# An antibody against a WXG100 family protein, substitution by substitution

The target was a WXG100 family type VII secretion protein from Mesobacillus zeae, or possibly one domain of it. The site was a helical surface mixing hydrophobic, polar and charged side chains, and the binder was an antibody Fv.

Target sequence: MESTETRELSRAFAEATMDAYEKQRKLLSDIQNYANDWSGKARDEFDALVNEVEVLFHHHITDLNDISNELLAAAGEIDRVREEIERQKEQERLRSLTYGASRDFYSV

Starting heavy and light chains: VH: EVQLLESGGGLVQPGGSLRLSCAASGFTFDVFGMNWVRQAPGKGLEWVSSISNDGDSTYYADSLKGRFTISRDNSKNTLYLQMNSLRAEDTAVYYCARWMGPHLDIWGQGTLVTVSS VL: QSVLTQPPSASGTPGQRVTISCTGTSSNIGGYGYLSWYQQLPGTAPKLLIYGINVRPSGVPNRFSGSKSGTSASLAISGLRSEDFADYYCGTEGSDGGTFVFGGGTRLEIK

Numbering runs sequentially along each chain. Binder residues are called heavy or light; all others belong to the target. Every structure and outcome here came from a prediction model, not an experiment.

Initially, the heavy chain's first loop lay against target Arg11, Ala14, Glu15 and Met18, and its third loop against Tyr21. The light chain covered residues from Gln24 to Thr62. Each step was built on the best design so far and compared with it.

## Step 1: histidine in place of heavy Phe32, tryptophan in place of light Tyr51

Heavy Phe32 packed against target Ala14 and Met18, while light Tyr51 hydrogen-bonded to Thr62. The pair was predicted to be tolerated, without gain, and was not kept. Heavy His32 only grazed Met18, but light Trp51 lay against Tyr21 and His58, and heavy His103 reached Tyr21. New ring contacts may have offset the losses.

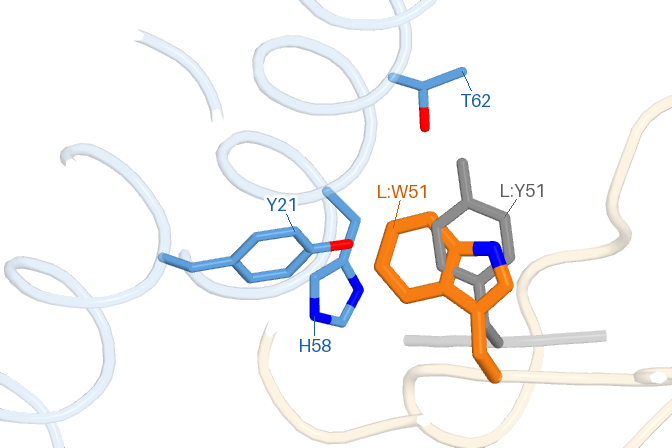
Tryptophan (orange) in place of light Tyr51 (gray), with target Tyr21, His58 and Thr62 (blue). The close-ups each come from a single predicted structure, whose polar contacts are dashed; the text goes by what most predictions agree on, which may be fewer bonds.

## Step 2: glutamine in place of heavy Phe27, serine in place of light Val55

Heavy Phe27 just brushed target Leu72, and light Val55 rested on His59. Together the substitutions were predicted to weaken binding. Heavy Gln27 made a backbone hydrogen bond to Arg11, light Ser55 hardly reached His58, and heavy Met100 shifted from Tyr21 to Thr17. Both exchanged a hydrophobic side chain for a polar one, so either could have been responsible.

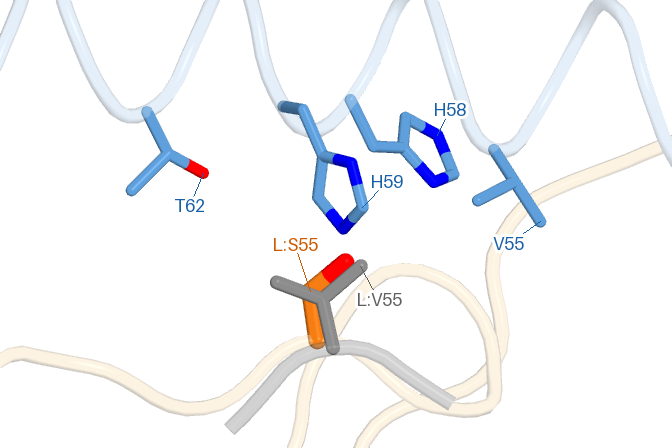
Serine in place of light Val55, with target Val55, His58, His59 and Thr62.

## Step 3: tryptophan in place of heavy Arg98, isoleucine in place of light Gly33

Heavy Arg98 had marginal contact with target Asn65, as did light Gly33 with Glu54. This combination was predicted to be advantageous and became the best design so far. Heavy Trp98 packed against Asn65, heavy Val31 gained Met18, and light Ile33 skimmed Gln32. The broad indole may have filled space, or isoleucine may have stiffened its loop; neither was tested alone.

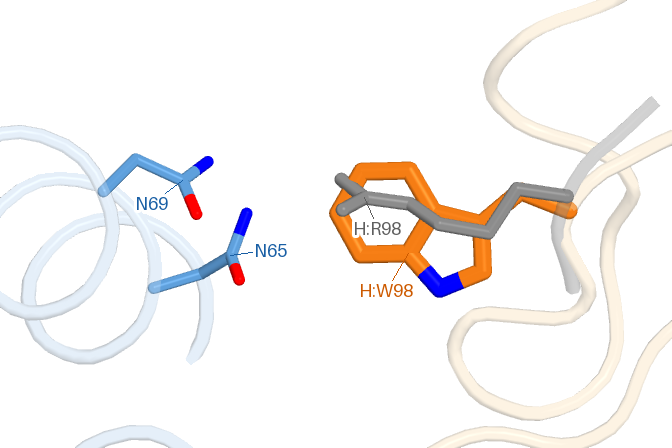
Tryptophan in place of heavy Arg98, with target Asn65 and Asn69.

## Step 4: leucine in place of light Tyr32, asparagine in place of light Gly97

Light Tyr32 nestled among target Leu28, Ile31, Gln32, Ala35, Phe46, Asp47 and Val50, hydrogen-bonding to Asp47 and, through backbone, to Gln32. Light Gly97 had no lasting contact. Predicted binding was essentially unchanged, and the pair was set aside. Neither new residue held onto the target, and several other light-chain contacts vanished. The contacts do not explain why this was tolerated.

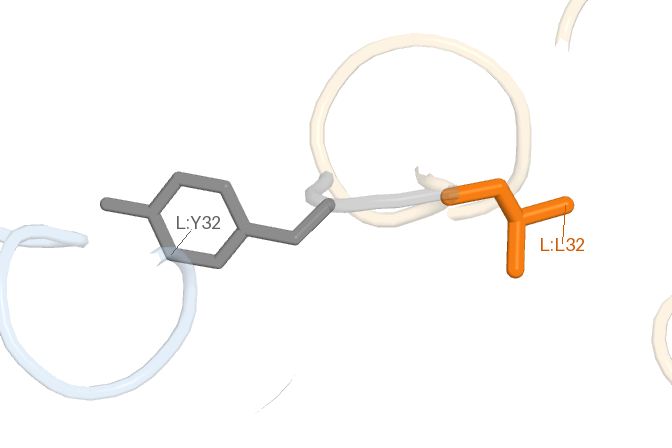
Leucine in place of light Tyr32, with the old binder laid onto the new pose and no target residue close enough to draw.

## Step 5: prolines in place of heavy Val31 and heavy Phe32

Both residues lay against target Ala14 and Met18, and heavy Val31 also met Glu15. The prolines were predicted to be severely damaging. The complex could no longer be modelled with confidence. Proline restricts the backbone and lacks an amide hydrogen, so two in a row probably distorted the loop.

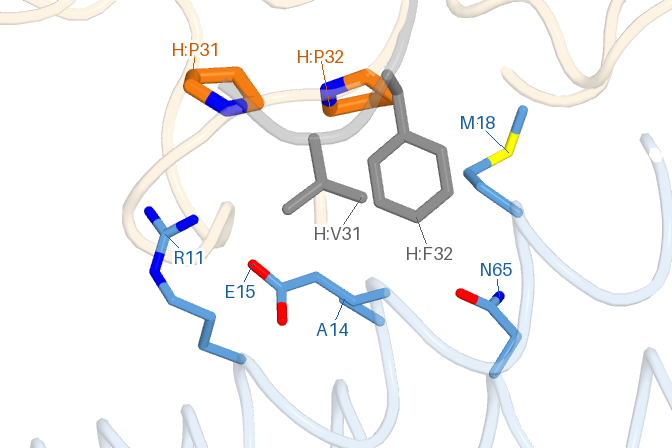
Prolines in place of heavy Val31 and Phe32, laid onto the earlier pose, with target Arg11, Ala14, Glu15 and Met18.

## Step 6: leucine in place of heavy Phe27

Heavy Phe27 sat at the fringe of the site, grazing target Asn69 and Leu72. On its own, this substitution was predicted to weaken binding. Leucine kept the same faint contacts, which left the result unexplained at the interface. The phenyl ring may instead have supported its own loop.

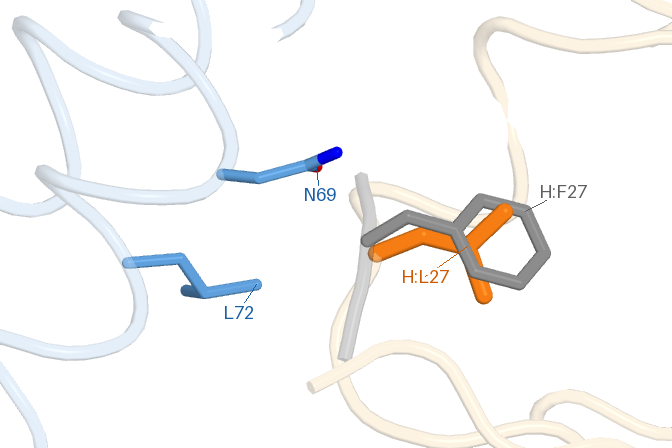
Leucine in place of heavy Phe27, with target Asn69 and Leu72.

## Step 7: phenylalanine in place of light Tyr32

The tyrosine's ring occupied the patch around target Leu28, Ile31 and Val50, with a hydrogen bond to Asp47. Removing its hydroxyl was predicted to be tolerated, though not an improvement. Phenylalanine retained most of the packing and the backbone bond to Gln32, while heavy Met100 lost Tyr21. As in step 4, the Asp47 hydrogen bond appeared dispensable.

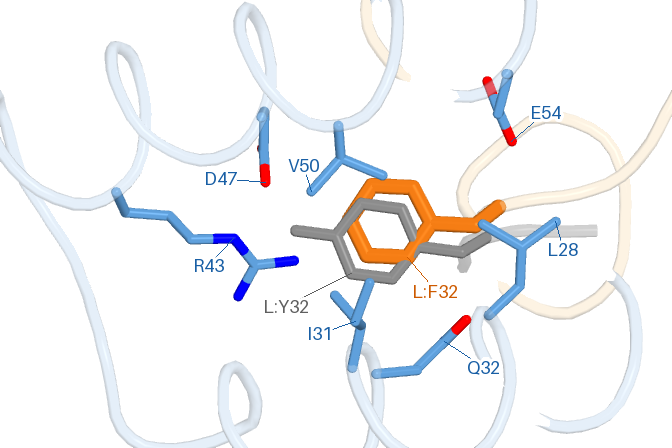
Phenylalanine in place of light Tyr32, with target Leu28, Ile31, Gln32, Asp47 and Val50.

## Step 8: leucine in place of heavy Phe32, phenylalanine in place of light Tyr51

Heavy Phe32 spanned target Ala14 and Met18; light Tyr51 leaned on His58 and hydrogen-bonded to Thr62. The prediction for this pair was weaker binding. Heavy Leu32 held only Met18, light Phe51 held only His58, and heavy Met100 lost Asn65. Similar losses were tolerated in step 1, but here no new packing compensated.

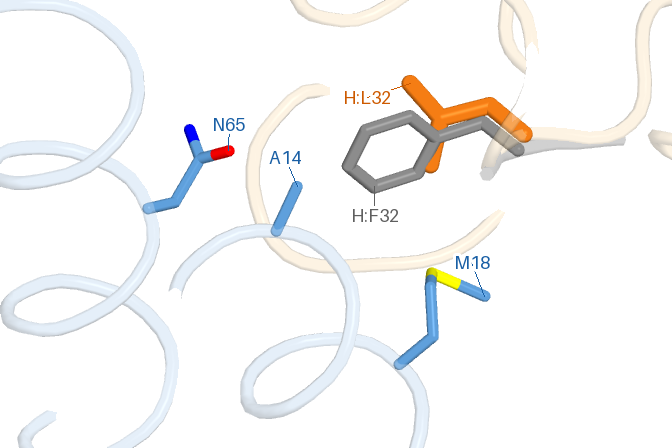
Leucine in place of heavy Phe32, with target Ala14, Met18 and Asn65.

## Step 9: isoleucine in place of heavy Phe32, tyrosine in place of light Ile53

Heavy Phe32 covered target Ala14 and Met18, and light Ile53 touched Asn51. These substitutions were predicted to be damaging. Heavy Ile32 kept only Met18, and light Tyr53 found no stable partner. Heavy Thr28 gained Ala14, but contacts with Glu15 and Tyr21 were lost. Poor shape matching at either position could account for this.

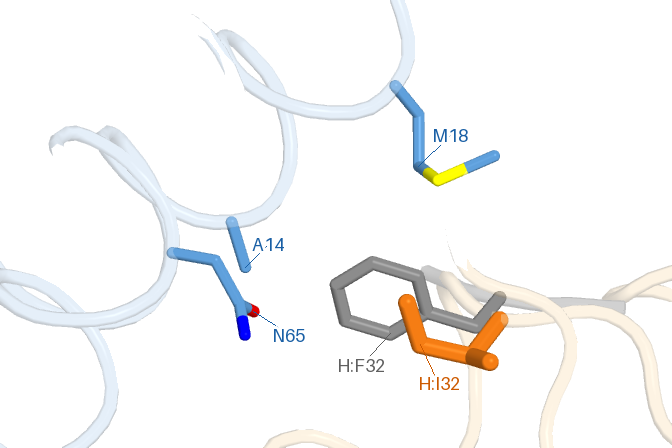
Isoleucine in place of heavy Phe32, with target Ala14, Met18 and Asn65.

## Step 10: tryptophan in place of heavy His103

Heavy His103 rested against target Tyr21. The larger ring was predicted to be tolerated, leaving the best design so far unchanged. Tryptophan packed against His58 instead, and light Ile53 lost Asn51. Trading one aromatic partner for another apparently gained nothing.

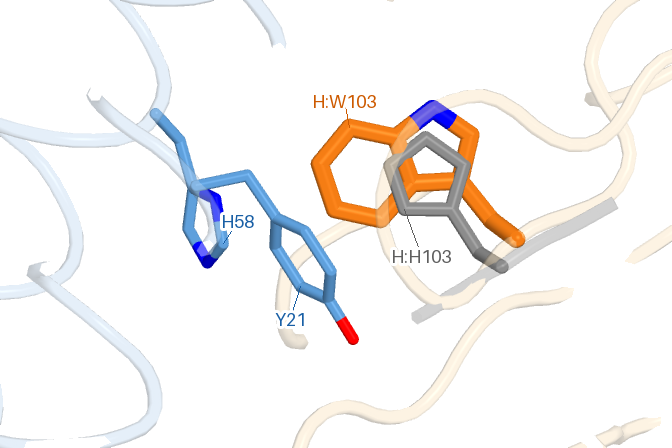
Tryptophan in place of heavy His103, with target Tyr21 and His58.

## Step 11: isoleucine in place of heavy Phe27, valine in place of heavy Phe32

Heavy Phe27 brushed target Asn69 and Leu72, while heavy Phe32 lay on Ala14 and Met18. Replacing both was predicted to weaken binding drastically. No reliable binding arrangement emerged. Swapping two flat rings for smaller, branched side chains may have undermined both the loop's shape and its packing.

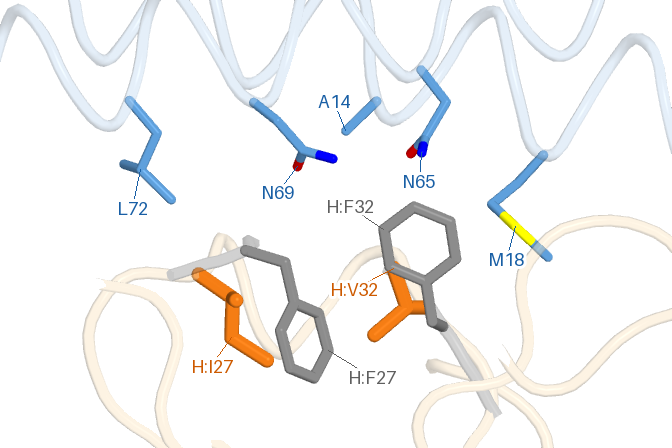
Isoleucine and valine in place of heavy Phe27 and Phe32, with target Ala14, Met18, Asn69 and Leu72.

## Step 12: asparagine in place of light Tyr34

Light Tyr34 contacted target Tyr21, Gln24, Leu28 and His58, and hydrogen-bonded to Gln24. Asparagine was predicted to be tolerated, with no benefit, and was not retained. It scarcely reached His58, and light Ile53 lost Asn51. The tyrosine seemed to contribute less than its contacts implied.

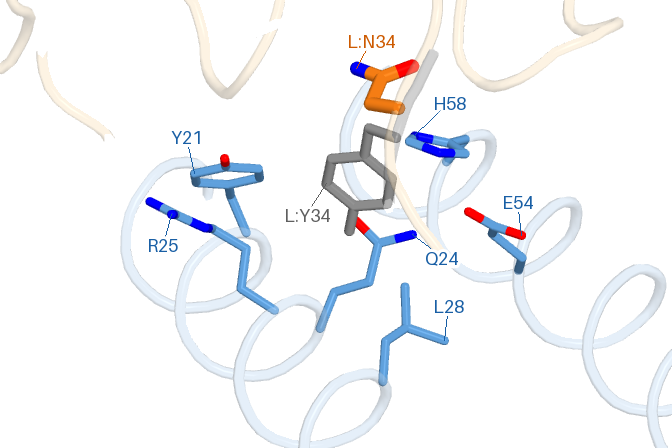
Asparagine in place of light Tyr34, with target Tyr21, Gln24, Leu28 and His58.

## Step 13: aspartate in place of light Gly30

Light Gly30 lay just within reach of target Arg43. This single substitution was predicted to strengthen binding and was carried forward. Aspartate formed a salt bridge and a backbone hydrogen bond with Arg43, so complementary charge was the likely reason. Nearby contacts also shifted: light Ile53 gained Asp47 and Val50, and light Tyr51 moved its hydrogen bond from Thr62 to His58.

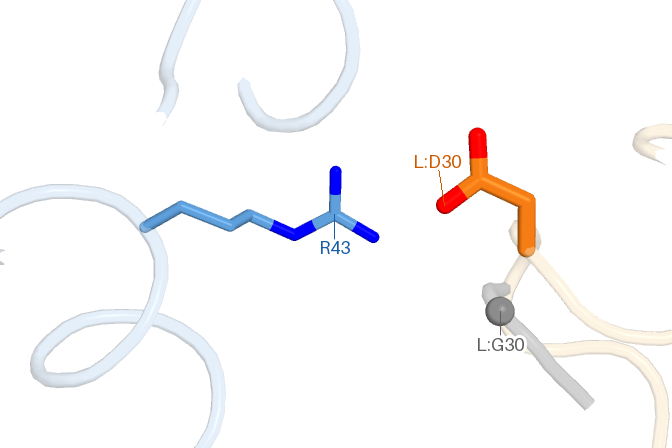
Aspartate in place of light Gly30, with target Arg43.

## Step 14: glutamine in place of light Tyr34, phenylalanine in place of light Ser58

Light Tyr34 now packed against target Gln24 and Leu28, still hydrogen-bonding to Gln24; light Ser58 skimmed His58. The pair was predicted to be advantageous and joined the best design so far. Light Gln34 kept Leu28 and hydrogen-bonded to Glu54, light Phe58 remained peripheral, and light Tyr32 regained packing on Asp47. Glutamine's longer reach may have supplied what asparagine could not, although its effect was not isolated.

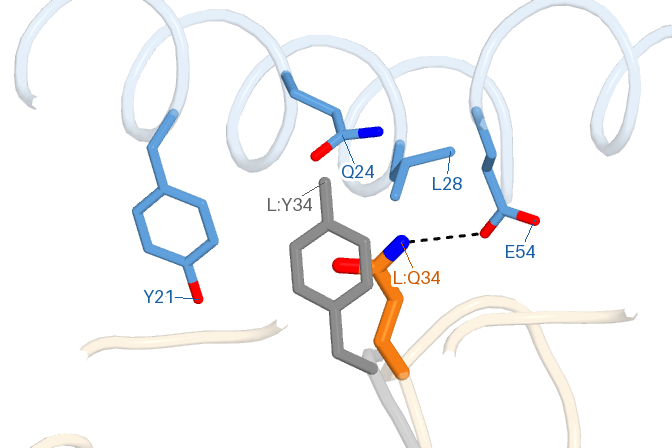
Glutamine in place of light Tyr34, with target Tyr21, Gln24, Leu28 and Glu54.

## Step 15: arginine in place of heavy Gly101, leucine in place of light Ile53

Heavy Gly101 grazed target Tyr21 and Arg25. Light Ile53 packed against Asp47, Val50 and Asn51, with a backbone hydrogen bond to Glu54. Binding was predicted to weaken. Heavy Arg101 reached Met18 and Tyr21 but put positive charge beside Arg25, while light Leu53 kept only a trace of contact with Asn51. Repulsion, lost packing or both probably outweighed the gains.

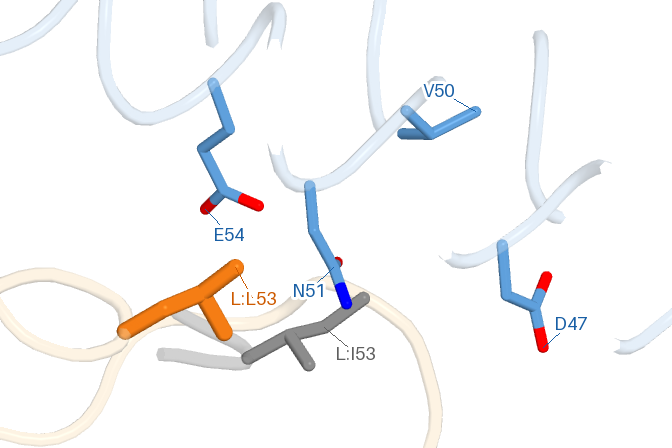
Leucine in place of light Ile53, with target Asp47, Val50, Asn51 and Glu54.

## Step 16: leucine in place of heavy Phe27, leucine in place of light Gly52

Heavy Phe27 lightly touched target Asn69 and Leu72, and light Gly52 lightly touched Glu54. The two leucines were predicted to be highly damaging. Heavy Leu27 kept its faint contacts. Light Leu52 packed against His58, but light Gln34 lost its bond to Glu54, and light Tyr32 lost Leu28 and Ala35. Heavy Leu27 alone had cost less in an earlier design, suggesting that crowding at light position 52 added harm.

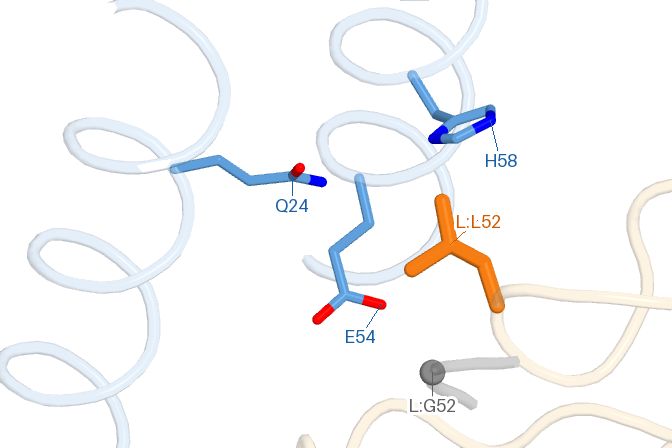
Leucine in place of light Gly52, with target Gln24, Glu54 and His58.

## The resulting design

The best design overall came from step 14 and carried heavy Trp98 with light Asp30, Ile33, Gln34 and Phe58. It was predicted to bind far better than the start, with a confidently modelled interface.

Final heavy and light chains: VH: EVQLLESGGGLVQPGGSLRLSCAASGFTFDVFGMNWVRQAPGKGLEWVSSISNDGDSTYYADSLKGRFTISRDNSKNTLYLQMNSLRAEDTAVYYCAWWMGPHLDIWGQGTLVTVSS VL: QSVLTQPPSASGTPGQRVTISCTGTSSNIDGYIQLSWYQQLPGTAPKLLIYGINVRPFGVPNRFSGSKSGTSASLAISGLRSEDFADYYCGTEGSDGGTFVFGGGTRLEIK

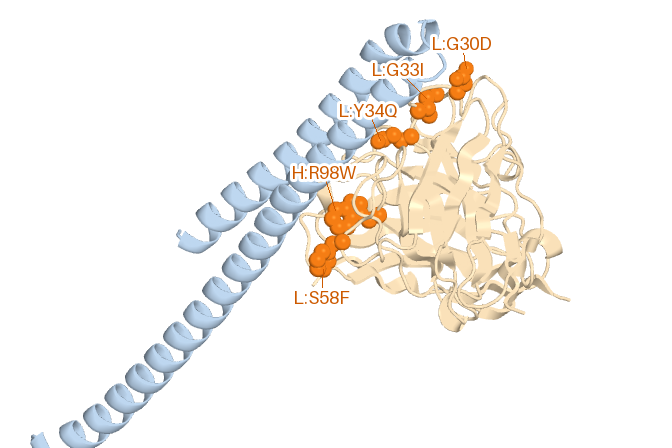
The whole final complex, with the target pale blue, the binder pale orange and side chains differing from the start as orange spheres.

## What this target wants from a binder

The predictions favored charge matching around the site. Heavy Asp30 paired with target Arg11, and light Glu93 with Arg25. Aspartate at light 30, facing Arg43, was the only gain traced to one substitution, although its salt bridge was not among the final model's contacts.

Between these charges, they favored hydrophobic packing: heavy Val31 and a ring at heavy 32 over Ala14, Glu15 and Met18, heavy Pro102 and His103 against Tyr21, and light Ile53 along Asp47, Val50 and Asn51. Light Tyr32 covered the Leu28 patch but proved replaceable, and light Tyr51 met His58. Tryptophan at heavy 98 and glutamine at light 34, facing Glu54, were favored, each alongside a second substitution.

The predictions argued most directly against replacing heavy Phe27, despite its slight contact. From paired substitutions, they also discouraged prolines at heavy 31 and 32, aliphatic residues at heavy 32, replacing light Ile53, bulk at light 52 and positive charge beside target Arg25.